Side-chain changes in a minibinder against a DUF2170 domain-containing protein

The target was a DUF2170 domain-containing protein from Gammaproteobacteria.

Target sequence: MSALQNLMDQVINLKDDNRNGLDFEYQLIKGDVDVAEVVIKEREELPIFLTIADEQILCICYLWGEDEIRQSTRLEMMQAMLEINIPMPLSSFAKIGDKYVVFGAMSLNSSAIDVALELSMLSENALDAIEAMSQYLL

Starting binder sequence: SEEERREAMRTELLLLRFWVRSLMRRARGEGAASNFPSEEAREAYISELEREEDRINEGLAAVS

Predicted complex (target, then binder):
Amino acid sequence: MSALQNLMDQVINLKDDNRNGLDFEYQLIKGDVDVAEVVIKEREELPIFLTIADEQILCICYLWGEDEIRQSTRLEMMQAMLEINIPMPLSSFAKIGDKYVVFGAMSLNSSAIDVALELSMLSENALDAIEAMSQYLL
Amino acid sequence: SEEERREAMRTELLLLRFWVRSLMRRARGEGAASNFPSEEAREAYISELEREEDRINEGLAAVS
């Protein structure tokens, strides 16, 4: 059983108090680097992609693409993302190719409880971003 | 236009609410206690953020 699968099995089996009241499920995506597609019950439209890289555990939630934003306010949106990166806990906005994301990076020594907290905060941050930035979208 | 100005104001308020909620999530976290001189100070800070969110929500209602 892979390190990724072992970690995710621990996360989904945490007691309620240690899962921040959320229910996690996952599917393993095999590839050159294995990825866990993490789904939070009642937030299935916002999957989180978790991987264990050489130096860190990385969690990514995709928000929207360049083709989904109003180009006339693109710079205003990017400015807001940069500013909110400071107060936003445990997550940061970034861009991967033509996709805007919110992501978190954690130590390889992170526990399942740490990972559950990261996933819960990432999900909350993503929901807030979608609500707050809707005027920037088509 | 007036509608464009209203929508811009609404966006600004939603971004401020996101900011305030982010600060509250940080203050409520397990590791936050070290950033405050006491539990009472942490609770007072959170209470002020809650009042600030209430004021933002009143502004949002006014522009909707």

All structures and binding outcomes described here were predicted computationally, and none was measured.

(1) Introducing R25H into the starting binder greatly decreased its predicted affinity for the target. R25, on the binder's first helix, had lain against target M121 and E124, hydrogen-bonded to N125 and formed a salt bridge with D128. With histidine, the binder could not be placed reliably. The shorter, mostly uncharged ring probably could not replace a side chain that offered both a long nonpolar stem and a charged tip.

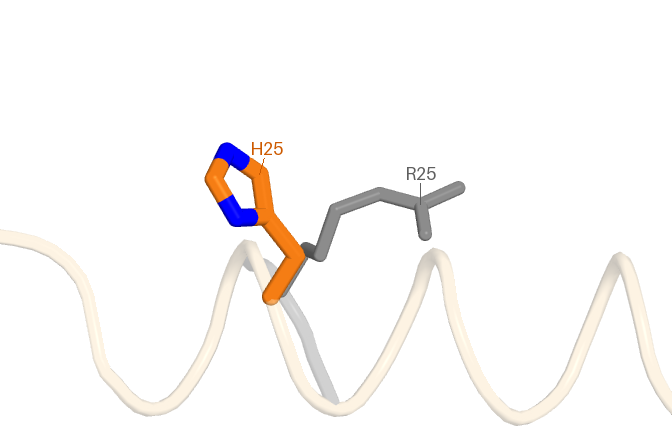
The R25H site, with the old binder laid onto the new pose and no target residue near enough to draw; close-ups show old side chains in gray, new ones in orange and target residues in blue. In every panel, a dashed line is a polar contact in that particular model; only those that persist from model to model count as bonds in the text.

(2) R21E+R26L was predicted to be a severe setback. In the first helix, R21 had formed salt bridges with target D128 and E131, while R26 had hydrogen-bonded to the backbone of target I86 and rested on P87 and P89. No dependable complex emerged. Placing glutamate opposite two acidic residues plausibly caused repulsion, although the effects of the two changes were not separated.

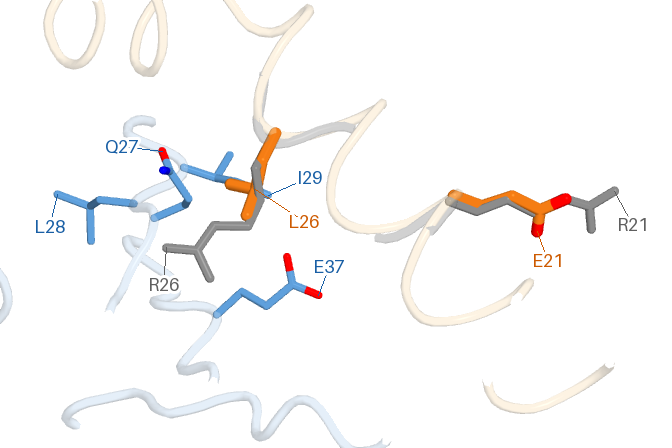
R21E+R26L with target Q27, L28, I29 and E37, the old binder superimposed on the new pose.

(3) Against the current lead, still the starting binder, the G31Y variant roughly tied on predicted affinity. G31, in the second helix, had made no persistent contact, whereas tyrosine reached target L117 and M121. An aromatic ring suits such nonpolar partners, but the added contact brought no clear benefit, and the variant was set aside.

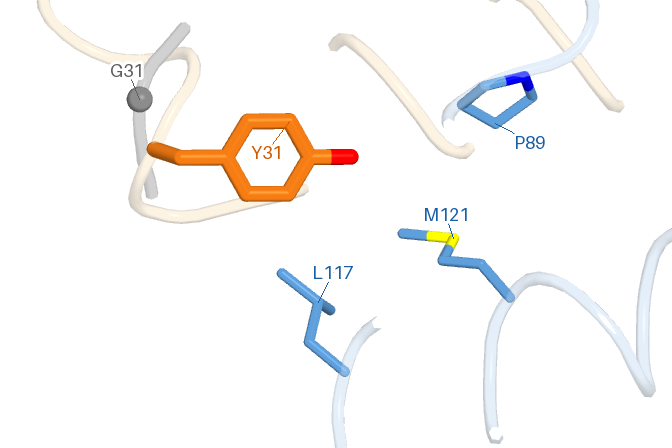
G31Y with target P89, L117 and M121.

(4) When R26G was introduced into the current lead, modelled binding held about steady. Glycine gave up the hydrogen bond to target I86 and the contact with P87, and only grazed P89. Elsewhere, binder R25 gained contact with target P89, and binder L14 lost contact with target E131. R25 may have partly compensated for the missing side chain. The change was not kept.

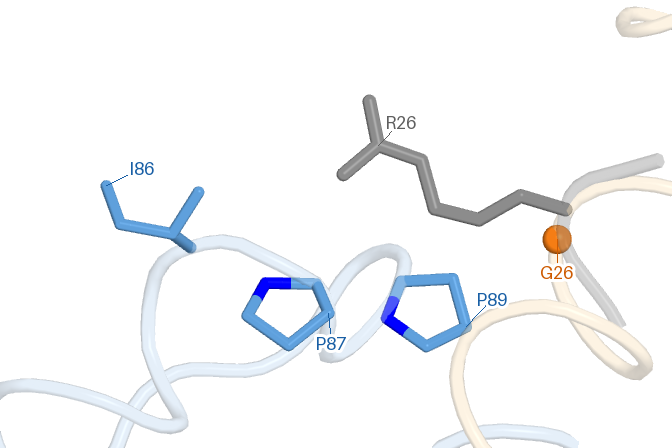
R26G with target I86, P87 and P89.

(5) The W19V variant underperformed the current lead in the predictions. W19, on the first helix, had covered target E83, I84 and P87, and with valine the binding geometry became uncertain. A small, branched side chain presumably could not span the surface that the broad indole ring had occupied.

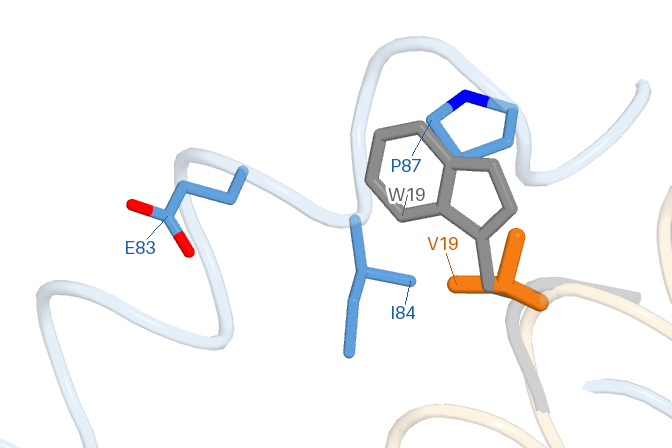
W19V with target E83, I84 and P87.

(6) With T11D+G31Y, the computed verdict for binding was improvement. In the first helix, T11 had touched target Q135 and Y136, of which D11 retained only Q135, while binder Y31 now lay against target L90. Binder R25 gained target P89, binder L14 lost target A132, and binder L15 lost target A80 and M133. Because G31Y alone had been neutral, the gain may have come from aspartate or from the pairing, but T11D was not examined alone. Both changes were carried forward in the new lead.

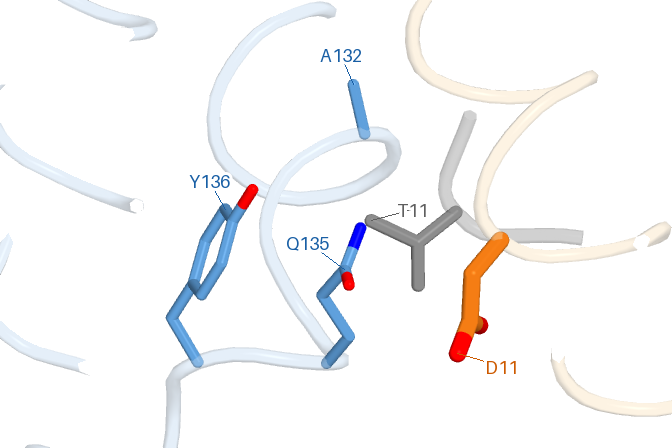
T11D with target A132, Q135 and Y136.

(7) Introducing L14H decreased the binder's expected affinity. In the current lead, this first-helix leucine had leaned on target E131. Histidine made no lasting contact, and the binder sat differently on the target. The more polar ring may have disfavored the earlier arrangement, though the shift made a single cause hard to assign.

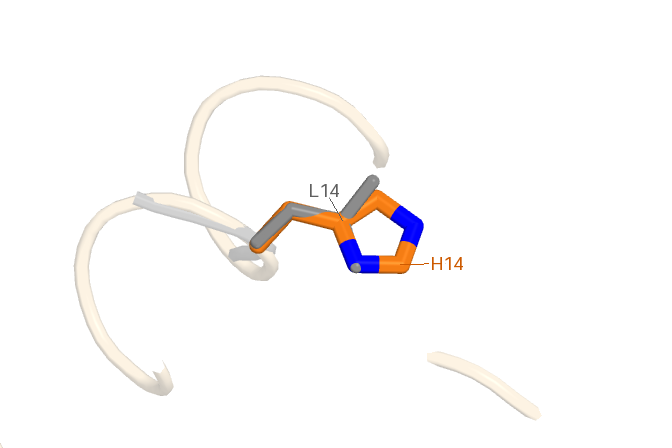
L14H, with the old binder laid onto the new pose and no target residue close enough to draw.

(8) D11N was likely a wash for predicted binding. Asparagine touched target Q135 just as aspartate had. The two are similar in size and both polar, which suggested that negative charge was not essential at this position. The current lead kept D11.

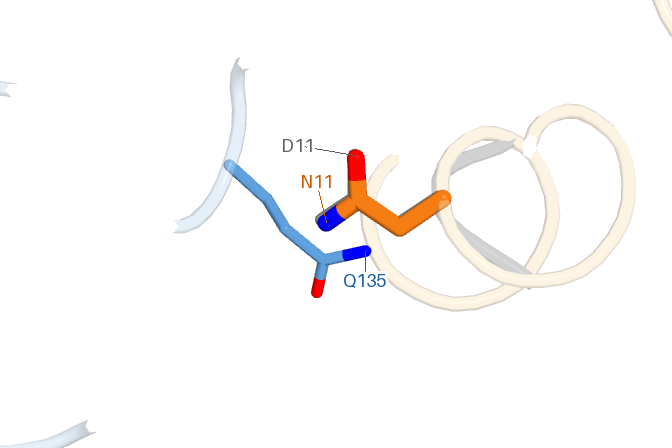
D11N with target Q135.

(9) Against the current lead, the S22R variant lost heavily on modelled affinity. S22 had sat against target P87, on the same face of the first helix as binder F18 and R25, and the variant yielded no trustworthy placement. The likeliest reading was that a space suited to serine could not accommodate a long, charged side chain.

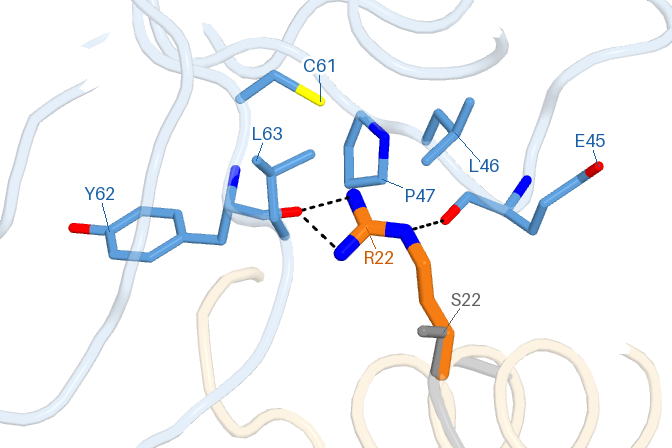
S22R with target E45, L46, P47, C61, Y62 and L63, the old binder superimposed on the new pose.

(10) When R55D was introduced, predicted binding stayed much the same. Neither residue at this third-helix position engaged the target consistently, which probably explained why even a charge reversal mattered so little. The change was not retained.

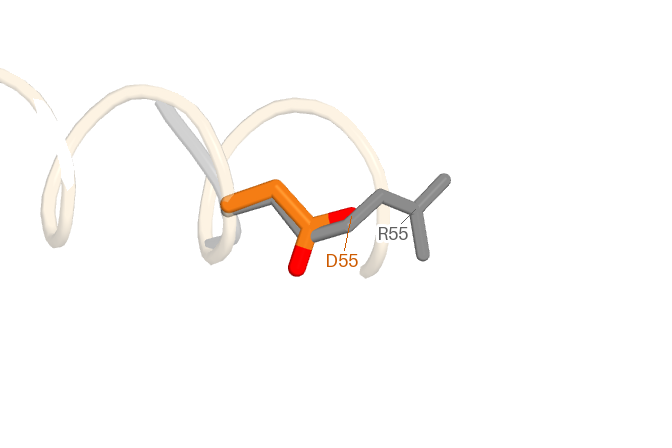
R55D, with no target residue near enough to draw.

(11) The R26M variant was computed to underperform the current lead. Methionine preserved the contact with target P87 but lost P89 and the hydrogen bond to the I86 backbone, which its side chain cannot donate. These losses did not fully explain the result, since glycine had surrendered the same bond without evident cost in the starting binder.

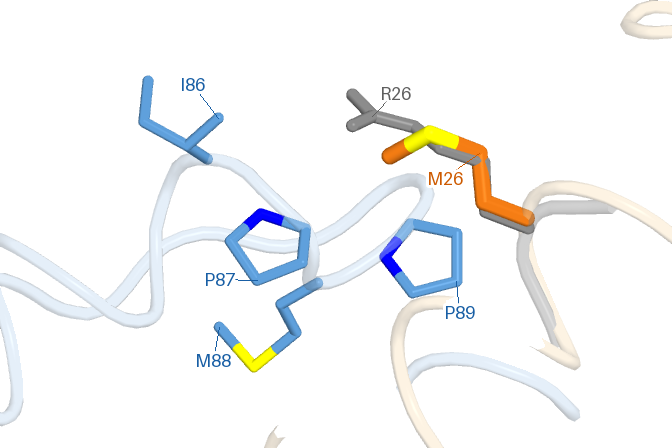
R26M with target I86, P87, M88 and P89.

(12) For E30P, the predicted verdict was improved binding. E30, at the beginning of the second helix, had lacked a stable partner on the target, whereas proline settled against target L117. Its nonpolar ring probably suited leucine better than a carboxylate did, and proline is generally well tolerated at the start of a helix. The change joined T11D+G31Y in the current lead.

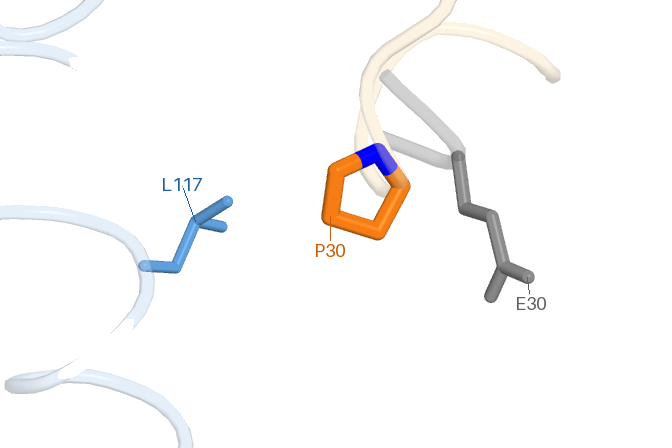
E30P with target L117.

(13) Introducing G29T into the binder increased its computed affinity. In the loop between the first two helices, glycine had only brushed target M121, whereas threonine packed against it. A hydrogen bond from binder R26 to the backbone of target P87 was lost. The added nonpolar surface against methionine apparently outweighed that loss, and G29T was carried forward.

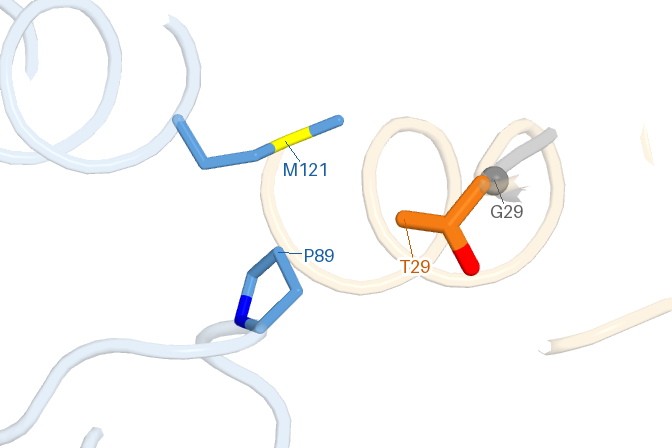
G29T with target P89 and M121.

(14) D11I was, by prediction, a major setback. Isoleucine still touched target Q135, so the contacts did not account for the decline. Threonine, aspartate and asparagine had all been accommodated here, suggesting that the position favored a small polar residue over a bulkier hydrophobic one.

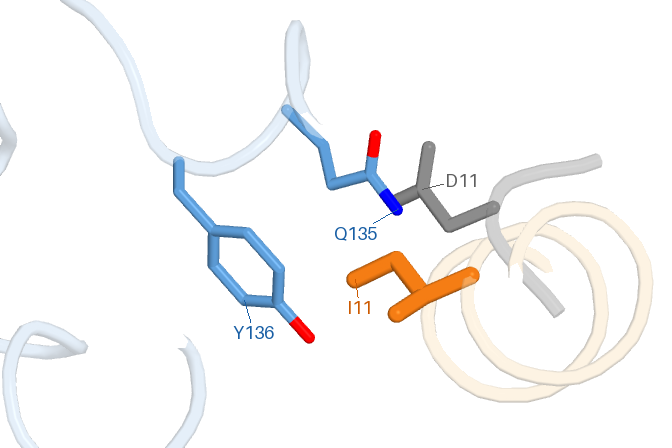
D11I with target Q135 and Y136.

(15) Against the current lead, the F18N+R26L variant lost by a wide margin on predicted affinity. F18, on the first helix, had nestled among target I84, M88, F93, D128, A129 and A132, and binder R26 had engaged target I86, P87 and P89. The variant had no well-defined binding mode. Asparagine was probably too small and polar for the largely hydrophobic pocket, but leucine, lacking arginine's hydrogen-bonding tip, could also have contributed.

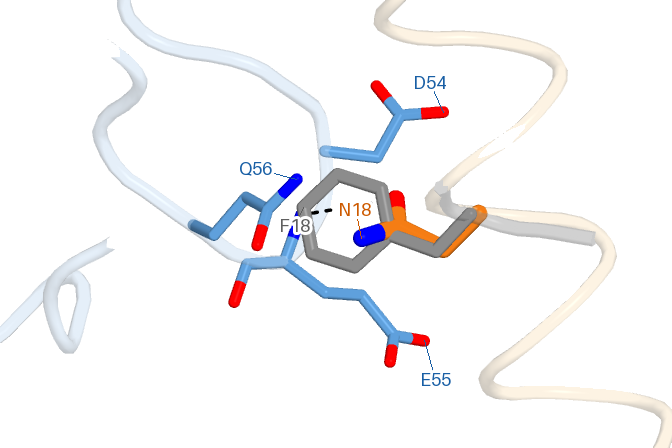
F18N with target D54, E55 and Q56, the old binder laid onto the new pose.

(16) When L23I was introduced into the current lead, expected binding scarcely moved. Both isomers rested on target P87 from the first helix, so this nonpolar contact seemed insensitive to where the side chain branched. Leucine was retained.

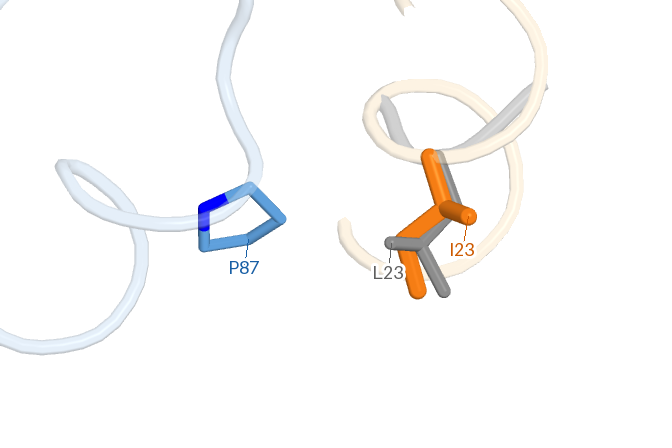
L23I with target P87.

(17) The F18R variant fell far short of the current lead in modelled binding. Without the phenyl ring among target I84, M88, F93 and their neighbors, no credible complex was obtained. This variant isolated position 18, and suggested that the pocket could not accept a flexible, charged side chain despite the nearby target D128.

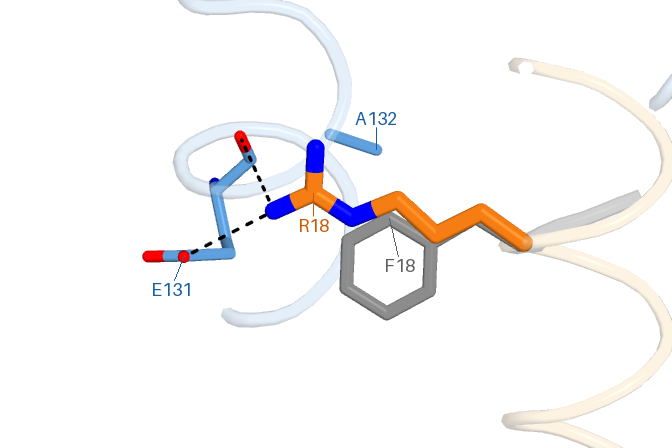
F18R with target E131 and A132, the old binder superimposed on the new pose.

The best design overall was variant 13, which carried T11D+G29T+E30P+G31Y. It was predicted to bind far better than the starting binder, and its interface was modelled with confidence.

Final binder sequence: SEEERREAMRDELLLLRFWVRSLMRRARTPYAASNFPSEEAREAYISELEREEDRINEGLAAVS

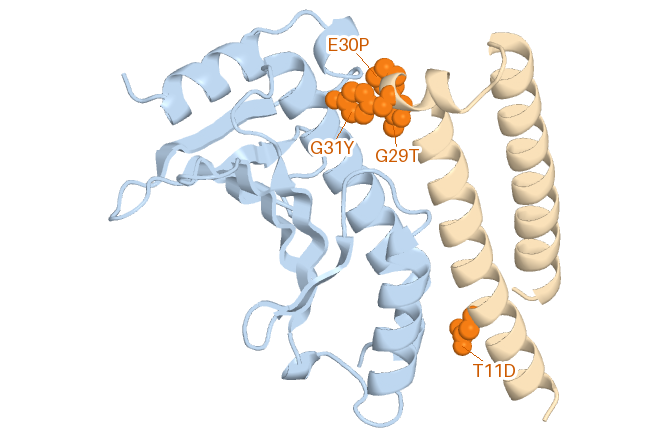
The whole final complex, with the target in pale blue, the binder in pale orange and the side chains that differ from the start as orange spheres.

Taken together, the predictions favored a binder whose first helix supplied both aromatic and basic side chains. Binder F18 filled the hydrophobic pocket around target I84, M88 and F93, and binder W19 covered the adjoining surface. Arginines at binder positions 17, 21 and 25 met the acidic patch of target D128 and E131, although only R25 was changed alone. A small residue suited position 22, a small polar one position 11, leucine position 14, and either leucine or isoleucine position 23.

Beyond that helix, the predictions favored compact side chains with nonpolar surface, placing binder T29 on target M121 and binder P30 on target L117. In the final complex, binder Y31 lay against target L90 and L117 and hydrogen-bonded to D114, though tyrosine had shown no benefit alone. The predictions disfavored charge at binder position 18, shorter replacements for W19 or R25, a bulky charged residue at 22, isoleucine at 11, histidine at 14, methionine at 26 and, less certainly, an acidic residue at 21.